# Minibinder designs against a nuclear transport factor 2 family protein

The target is a nuclear transport factor 2 family protein from *Nonomuraea typhae*.

Target sequence: MTTDNLSIVQQALAALVQTGDVDALAPLLTEDFVHHRPDASATKTEWLDAVRAALKHIDGMQVEVQHVLASGDHVVMHSRRWLPGAEPGIVVVDVWRFDEGRIAEAWEIIEPVSRAAEHLSWWDIR

Starting minibinder: QDVADLTKEEVAGISNILFRLNRIEQYLIQQIFFLKNNDGSGLSDDEKKYKIYVLEQQKKDVKKVKKILRKILKEWFKAN

Co-folded model of the target and the binder:
């Protein structure tokens, strides 16, 4: 009951970027979770499947947080992300909406740069 | 985690994010306008329709996030 929403975001990022442990993501999300992205929205199952498919493509991805804050039920993060050899990287704005300590809804806004499509391919959402 | 408890640095961070989102939205508007009004891209009608659809979805998401962030700022200014 003392885990705050920022800590949950850090757990989710670590699971994606550092450990590749997709099974650790599932309990952090509500059952009706929706992920919004430039090309498609995904349900919980669709998003987790896309993450599993993307894992080998994001190995070694660096994340530099520019701003992060929690307010009410939302966490807002502004970050720069890059893969070695895929320069320049991308700028991402994430907003997560929480419901009772779980992530219920997420928006991922990617700044349109020449290499953004390259980075989007690791989020294979069908 | 009351909005009134945000620090001035956190509010400045939201303002910086909103400024960036405004620029992204203007870019999306310009790209949609270009695709709707120019035939110089070499794209088929179906390719144009798909690209416009994706850009419109991106614009919709940007507008939603801006609305969330603007509401946070509005509530902060009312409390401070």
């Amino acid at each position: 009951m003392t885990t705050d929403n920022l800590s949950i975001v850090q757990q989710a990022l670590a699971a994606l970027v550092q450990t590749g442990d997709v099974d650790a993501l599932a309990p952090l999300l509500t059952e009706d979770f929706v992920h919004h992205r430039p090309d498609a929205s995904a349900t919980k199952t669709e998003w987790l499947d896309a993450v599993r498919a993307a894992l080998k493509h994001i190995d070694g991805m660096q994340v530099e947080v520019q701003h992060v804050l929690a307010s009410g039920d939302h966490v807002v993060m502004h970050s720069r992300r890059w893969l070695p050899g895929a320069e320049p990287g991308i700028v991402v704005v994430d907003v997560w909406r929480f419901d009772e300590g779980r992530i219920a809804e997420a928006w991922e806004i990617i700044e349109p740069v020449s290499r953004a499509a390259e980075h989007l391919s690791w989020w294979d959402i069908r | 985690q009351d909005v009134a408890d945000l620090t001035k640095e956190e509010v400045a961070g939201i303002s910086n994010i909103l400024f960036r989102l405004n620029r992204i939205e203007q870019y999306l508007i310009q790209q949609i306008f270009f695709l709707k009004n120019n035939d110089g891209s070499g794209l088929s009608d179906d390719e144009k329709k798909y690209k416009i659809y994706v850009l419109e979805q991106q614009k919709k998401d940007v507008k939603k996030v801006k609305k969330i962030l603007r509401k946070i700022l509005k509530e902060w200014f009312k409390a401070n």

All structures and effects described here come from a prediction model, not from measurement, and real binding may differ.

## The H67 patch, E111 and the P38 loop

G13→T is predicted to impair binding severely. In binder helix 1, the glycine only grazes target H67. Threonine rests against that histidine, but binder I17 loses its own contact with it, so the added branch may crowd its neighbor. The starting sequence remains the template, the best design so far, on which each new one is built.

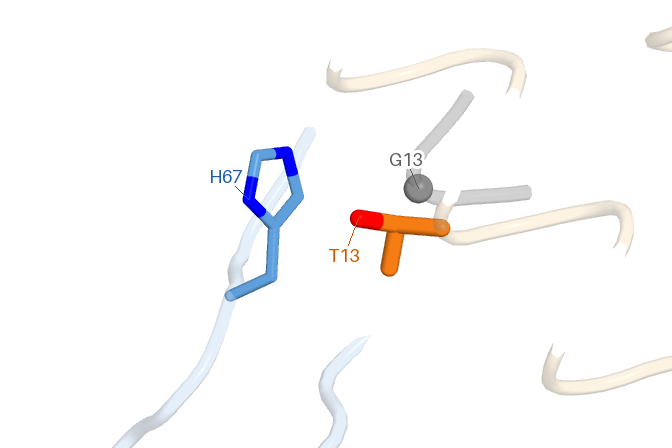
G13→T beside target H67, with the old side chain in gray, the new one in orange and target residues in blue. The close-ups each come from a single predicted structure, whose polar contacts are dashed; only those that persist from model to model count as bonds in the text.

R20→E + Q58→H is predicted to improve binding, and this design becomes the template. In helix 1, position 20 keeps its contact with target V91 but gives up a hydrogen bond to H78 and a salt bridge to E111, which pairs with binder R23 instead. In helix 2, H58 stays against target P38 and adds a hydrogen bond to the I110 backbone. Either the new bond or the rearranged charges could account for the gain.

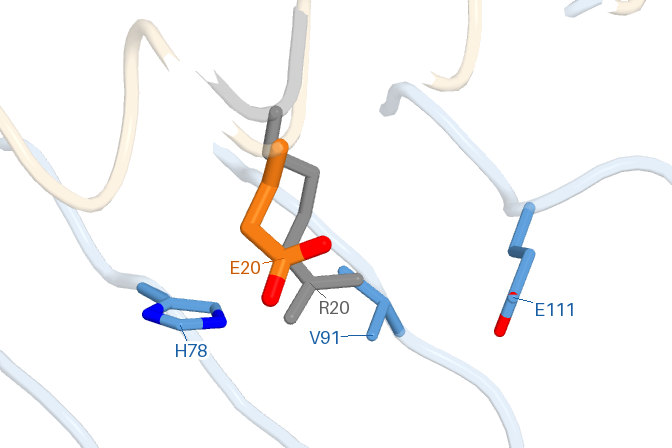
R20→E with target H78, V91 and E111.

Q57→K is predicted to be advantageous and is carried into the template. The glutamine in helix 2 hardly reaches target P38. Lysine lies against target A40 and forms hydrogen bonds with S41 and the backbone of R37 and A40. Its long chain and terminal amine seem well suited to the oxygen atoms around this loop.

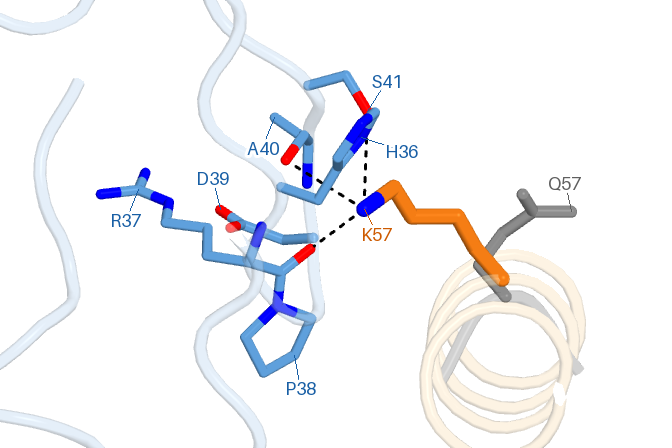
Q57→K with the target segment from H36 to S41.

With I17→V + L28→R, the prediction is a large loss of binding. Valine keeps the isoleucine's partners, target H67, H78 and V93. Arginine trades the leucine's contact with target P112 for a salt bridge to E111, while binder R23 loses that bridge and E10 and E20 lose contacts too. The two arginines may compete for one glutamate, though the smaller valine could also contribute.

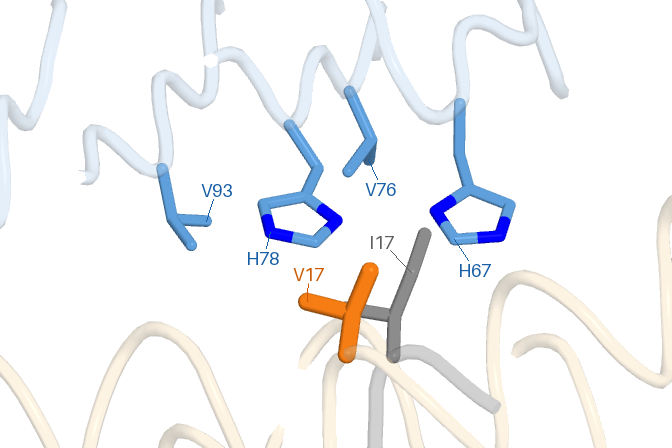
I17→V with target H67, V76, H78 and V93.

## Helix 2 between P38 and W107

H58→Y + D61→H is predicted to be very damaging. Tyrosine keeps the bond to the target I110 backbone and exchanges contact with I109 for W122 and W123. Where D61 touches only target W107, histidine also meets H36, R37, P38 and I109 and bonds to the E108 backbone. Meanwhile, binder I24, Y27 and L28 lose interactions with target I109 and P112, suggesting that the larger rings pry helix 1 out of place.

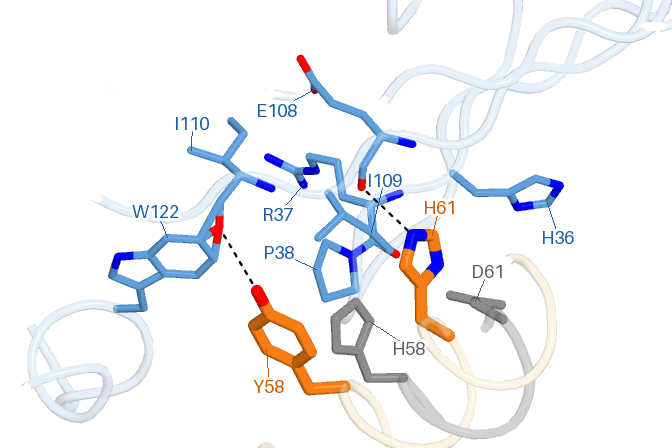
H58→Y + D61→H among target H36, R37, P38, E108, I109, I110 and W122.

D61→L is predicted to impair binding sharply. Leucine likewise spreads from target W107 to H36, R37, P38 and I109, and helix 1 again suffers: binder E20 leaves target V91, I24 leaves I109, and Y27 loses its hydrogen bond to the P112 backbone. This single mutation suggests that the short, charged aspartate suits the site, and that filling it costs more elsewhere than it gains locally.

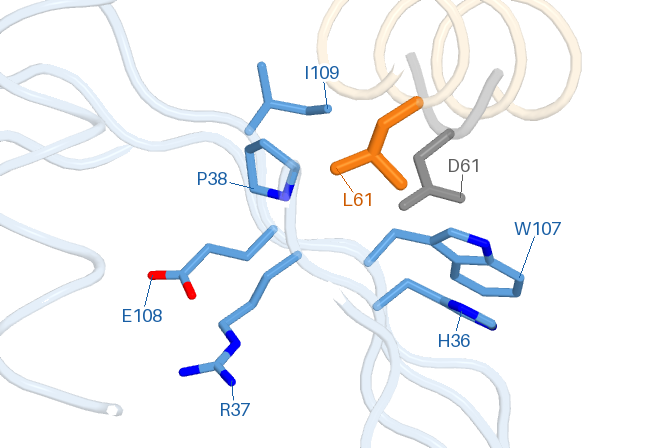
D61→L with target H36, R37, P38, W107, E108 and I109.

For K57→P + D61→T, the model predicts heavy damage to binding and cannot place the binder reliably, so new contacts are unknown. Proline lacks the amine that bonds to the target's R37–S41 segment and tends to break helices. Threonine removes the charge beside target W107. Either could be responsible.

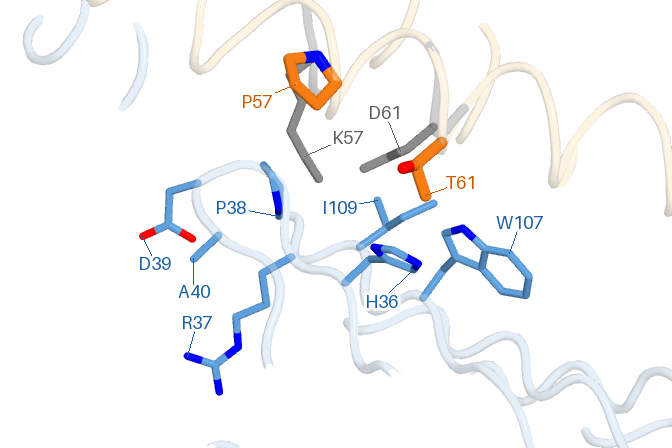
K57→P + D61→T near target H36 to A40, W107 and I109.

## Helix 1 along the target's sheet

E10→H + E20→V is predicted to impair binding. Histidine preserves the contact with target L69, but valine only brushes H78, V91 and V93, whereas E20 sits against V91. Binder R23 loses its bridge to target E111, and the backbone bonds from binder Q1 to target G72 and from Y27 to P112 disappear. E20 may help to position R23, although the two mutations cannot be separated here.

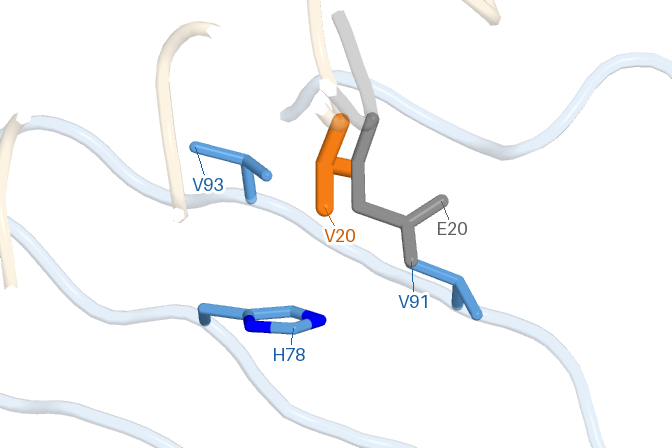
E20→V facing target H78, V91 and V93.

L21→S is predicted to be highly damaging. The leucine covers target V93 and I109, nonpolar side chains on neighboring strands. Serine scarcely reaches V93 and misses I109, and binder E10 also loses target L69. A small polar group probably leaves this hydrophobic patch poorly filled.

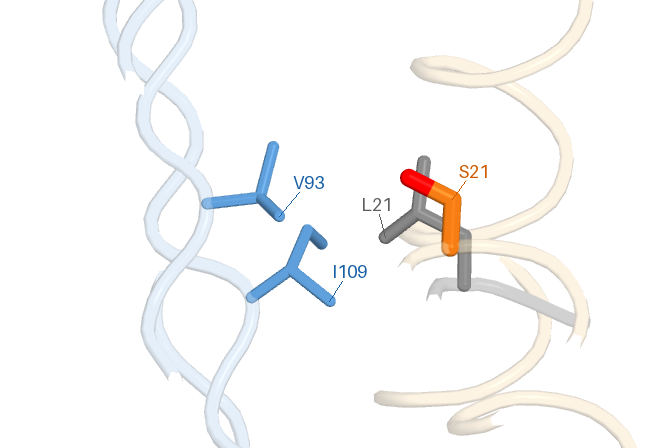
L21→S above target V93 and I109.

With E10→A + I24→L, predicted binding is impaired. Alanine still touches target L69. Isoleucine at 24 spans target I109, E111 and P112, but leucine keeps only E111, and binder E20 and L21 slip off V91 and V93. The Q1 backbone bond is lost as well. Branching close to the backbone may fit position 24 better, though the alanine could share the blame.

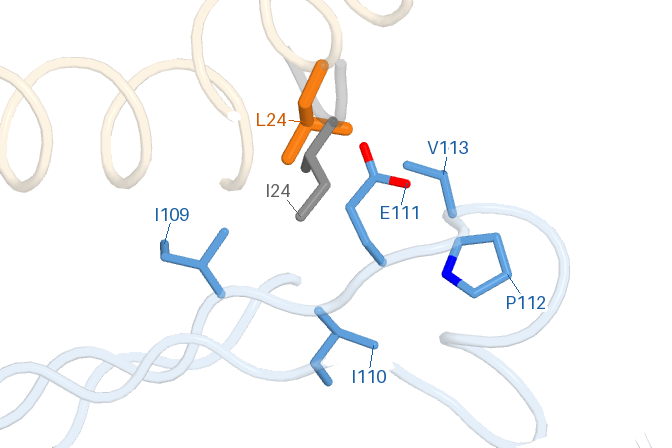
I24→L beside target I109, I110, E111, P112 and V113.

L21→W + L28→K is predicted to impair binding greatly, and the model finds no dependable arrangement of the complex. Tryptophan may be too large for the leucine's place over target V93 and I109, just as serine seems too small. Lysine also replaces a nonpolar partner of target P112 with a charged one, so the cause remains uncertain.

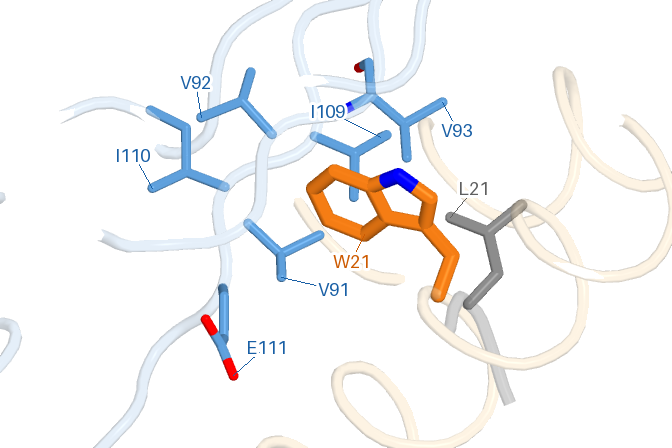
L21→W laid onto the earlier design's pose, with target V91 to V93 and I109 to E111.

N16→L is predicted to be tolerated, leaving binding about the same. Leucine settles against target H67, which the asparagine only skims, while binder I17 loses that contact. One partner apparently substitutes for another, and the template keeps N16.

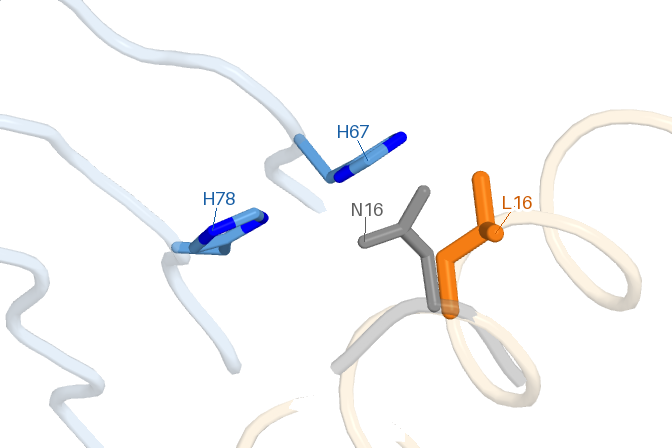
N16→L near target H67 and H78.

For L28→S + L69→A, a large impairment of binding is predicted. Binder L28 in helix 1 normally meets target P112, and binder L69 in helix 2 meets target V76. Neither smaller replacement keeps a stable contact. Binder I14 picks up V76, but I17 and E20 lose target H67 and V91. The loss of nonpolar surface at these two sites is a likely cause, with the share of each unknown.

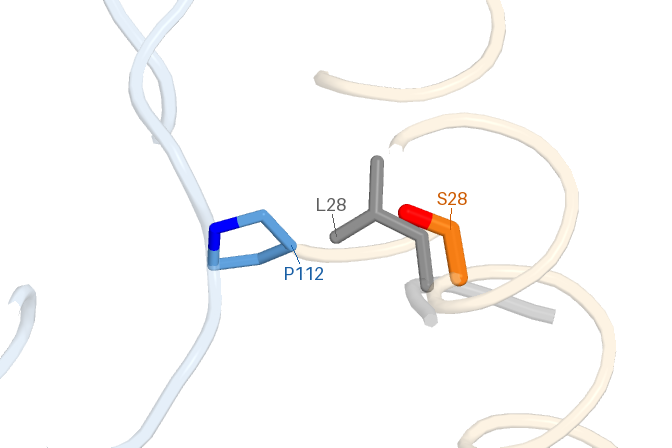
L28→S next to target P112.

## Helix 2 over the W107 strand

R23→K + V65→P is predicted to be severely damaging, with no trustworthy binding position to inspect. Lysine retains the charge that pairs with target E111, though with less reach. Proline replaces a valine nestled among target V95, W107 and I109 and could kink helix 2. That makes proline the likelier culprit on chemical grounds, but it is not tested alone.

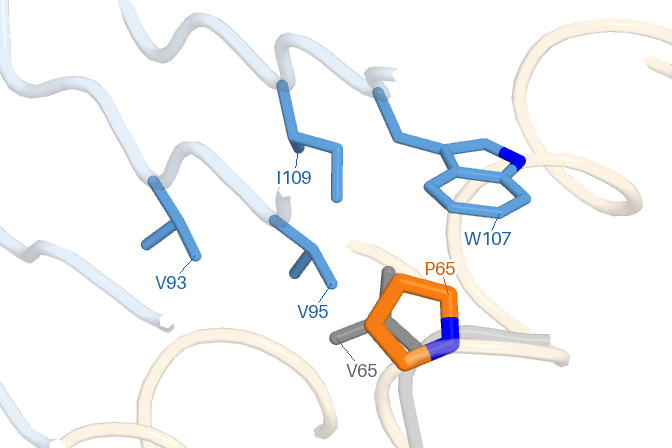
V65→P with target V93, V95, W107 and I109.

H58→Y + K64→E is predicted to impair binding. Tyrosine here reproduces the histidine's contacts with target P38 and I109 and its bond to the I110 backbone. Glutamate, like lysine, lies against target W107. The losses appear in helix 1, where binder I17, E20 and L21 part from target H67, V91 and V93. Local contacts do not explain this, though the larger ring or the loss of a cation beside the tryptophan might matter.

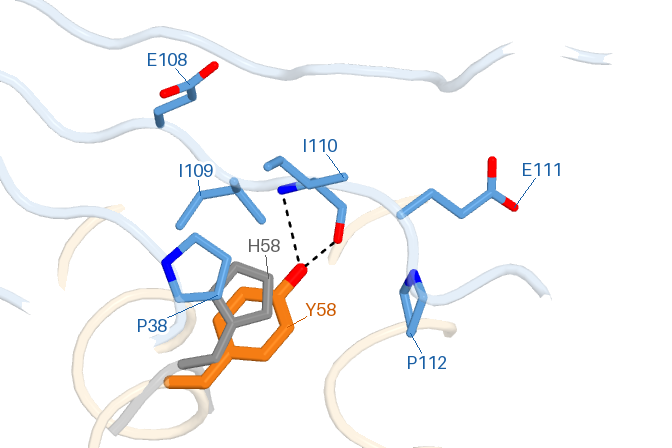
H58→Y with target P38 and E108 to P112.

With E10→D + V65→L, the predicted damage to binding is large. Aspartate still meets target L69, and leucine keeps V95, W107 and I109. However, binder I68 loses target W107, K57 loses its bond to the A40 backbone, and Q1 loses its bond to G72. Leucine may hold helix 2 slightly off the sheet, but an effect of the shorter acid cannot be excluded.

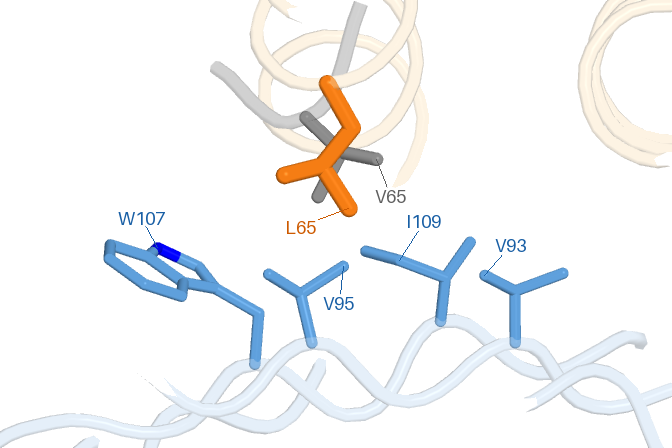
V65→L over target V93, V95, W107 and I109.

E20→A + D61→Y is predicted to impair binding drastically, and the binder's placement becomes too uncertain to assign contacts. Alanine shortens the side chain that meets target V91, while tyrosine puts a large ring beside W107. The result fits the earlier signs that aspartate is preferred at 61, without isolating either mutation.

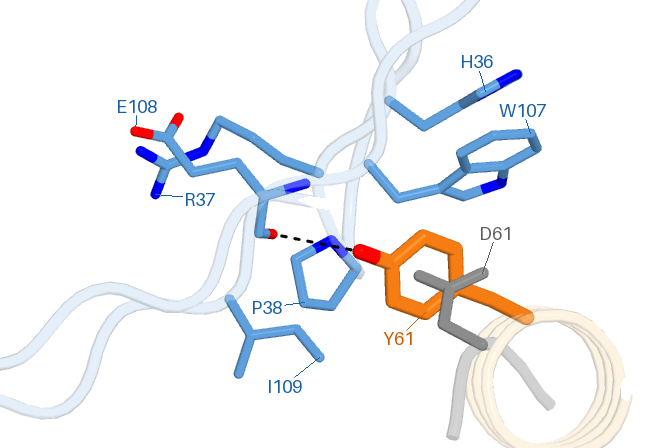
D61→Y with target H36, R37, P38, W107, E108 and I109.

## The whole interface

The best design carries R20→E + Q57→K + Q58→H. It is predicted to bind far better than the starting minibinder, and its interface is modelled with confidence.

Final sequence: QDVADLTKEEVAGISNILFELNRIEQYLIQQIFFLKNNDGSGLSDDEKKYKIYVLEKHKKDVKKVKKILRKILKEWFKAN

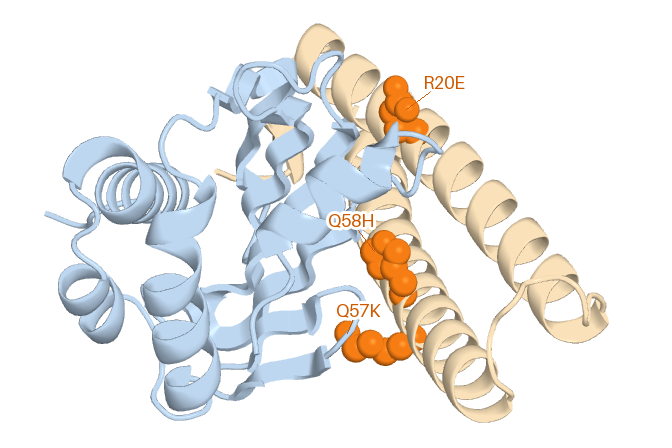
The final complex, with the target in pale blue, the binder in pale orange and the side chains that differ from the start as orange spheres.

The predictions favor two helices that lay medium-sized aliphatic side chains across the target's sheet. Binder I17, L21 and I24 cover target H67, H78, V93 and I109, while V62, V65, I68 and L69 cover I109, V95, W107 and V76. Binder L28 adds a nonpolar contact with target P112. The clearest case is position 21, where leucine is strongly preferred over serine; the evidence for 17, 24, 28, 65 and 69 comes from paired mutations.

Around this core, the predictions favor well-placed polar groups. Lysine at 57, bonding to the target's R37–S41 segment, is the only gain traced to a single mutation. E20 and H58 are favored as a pair, with H58 bonding to the target I110 backbone and binder R23 pairing with target E111.

Glycine at 13 and aspartate at 61 are best kept, while position 16 accepts leucine without benefit. The predictions argue against shrinking or enlarging the core side chains and against proline within helix 2. They also warn against adding bulk simply to touch more of the target, since new local contacts repeatedly come with losses elsewhere in the interface.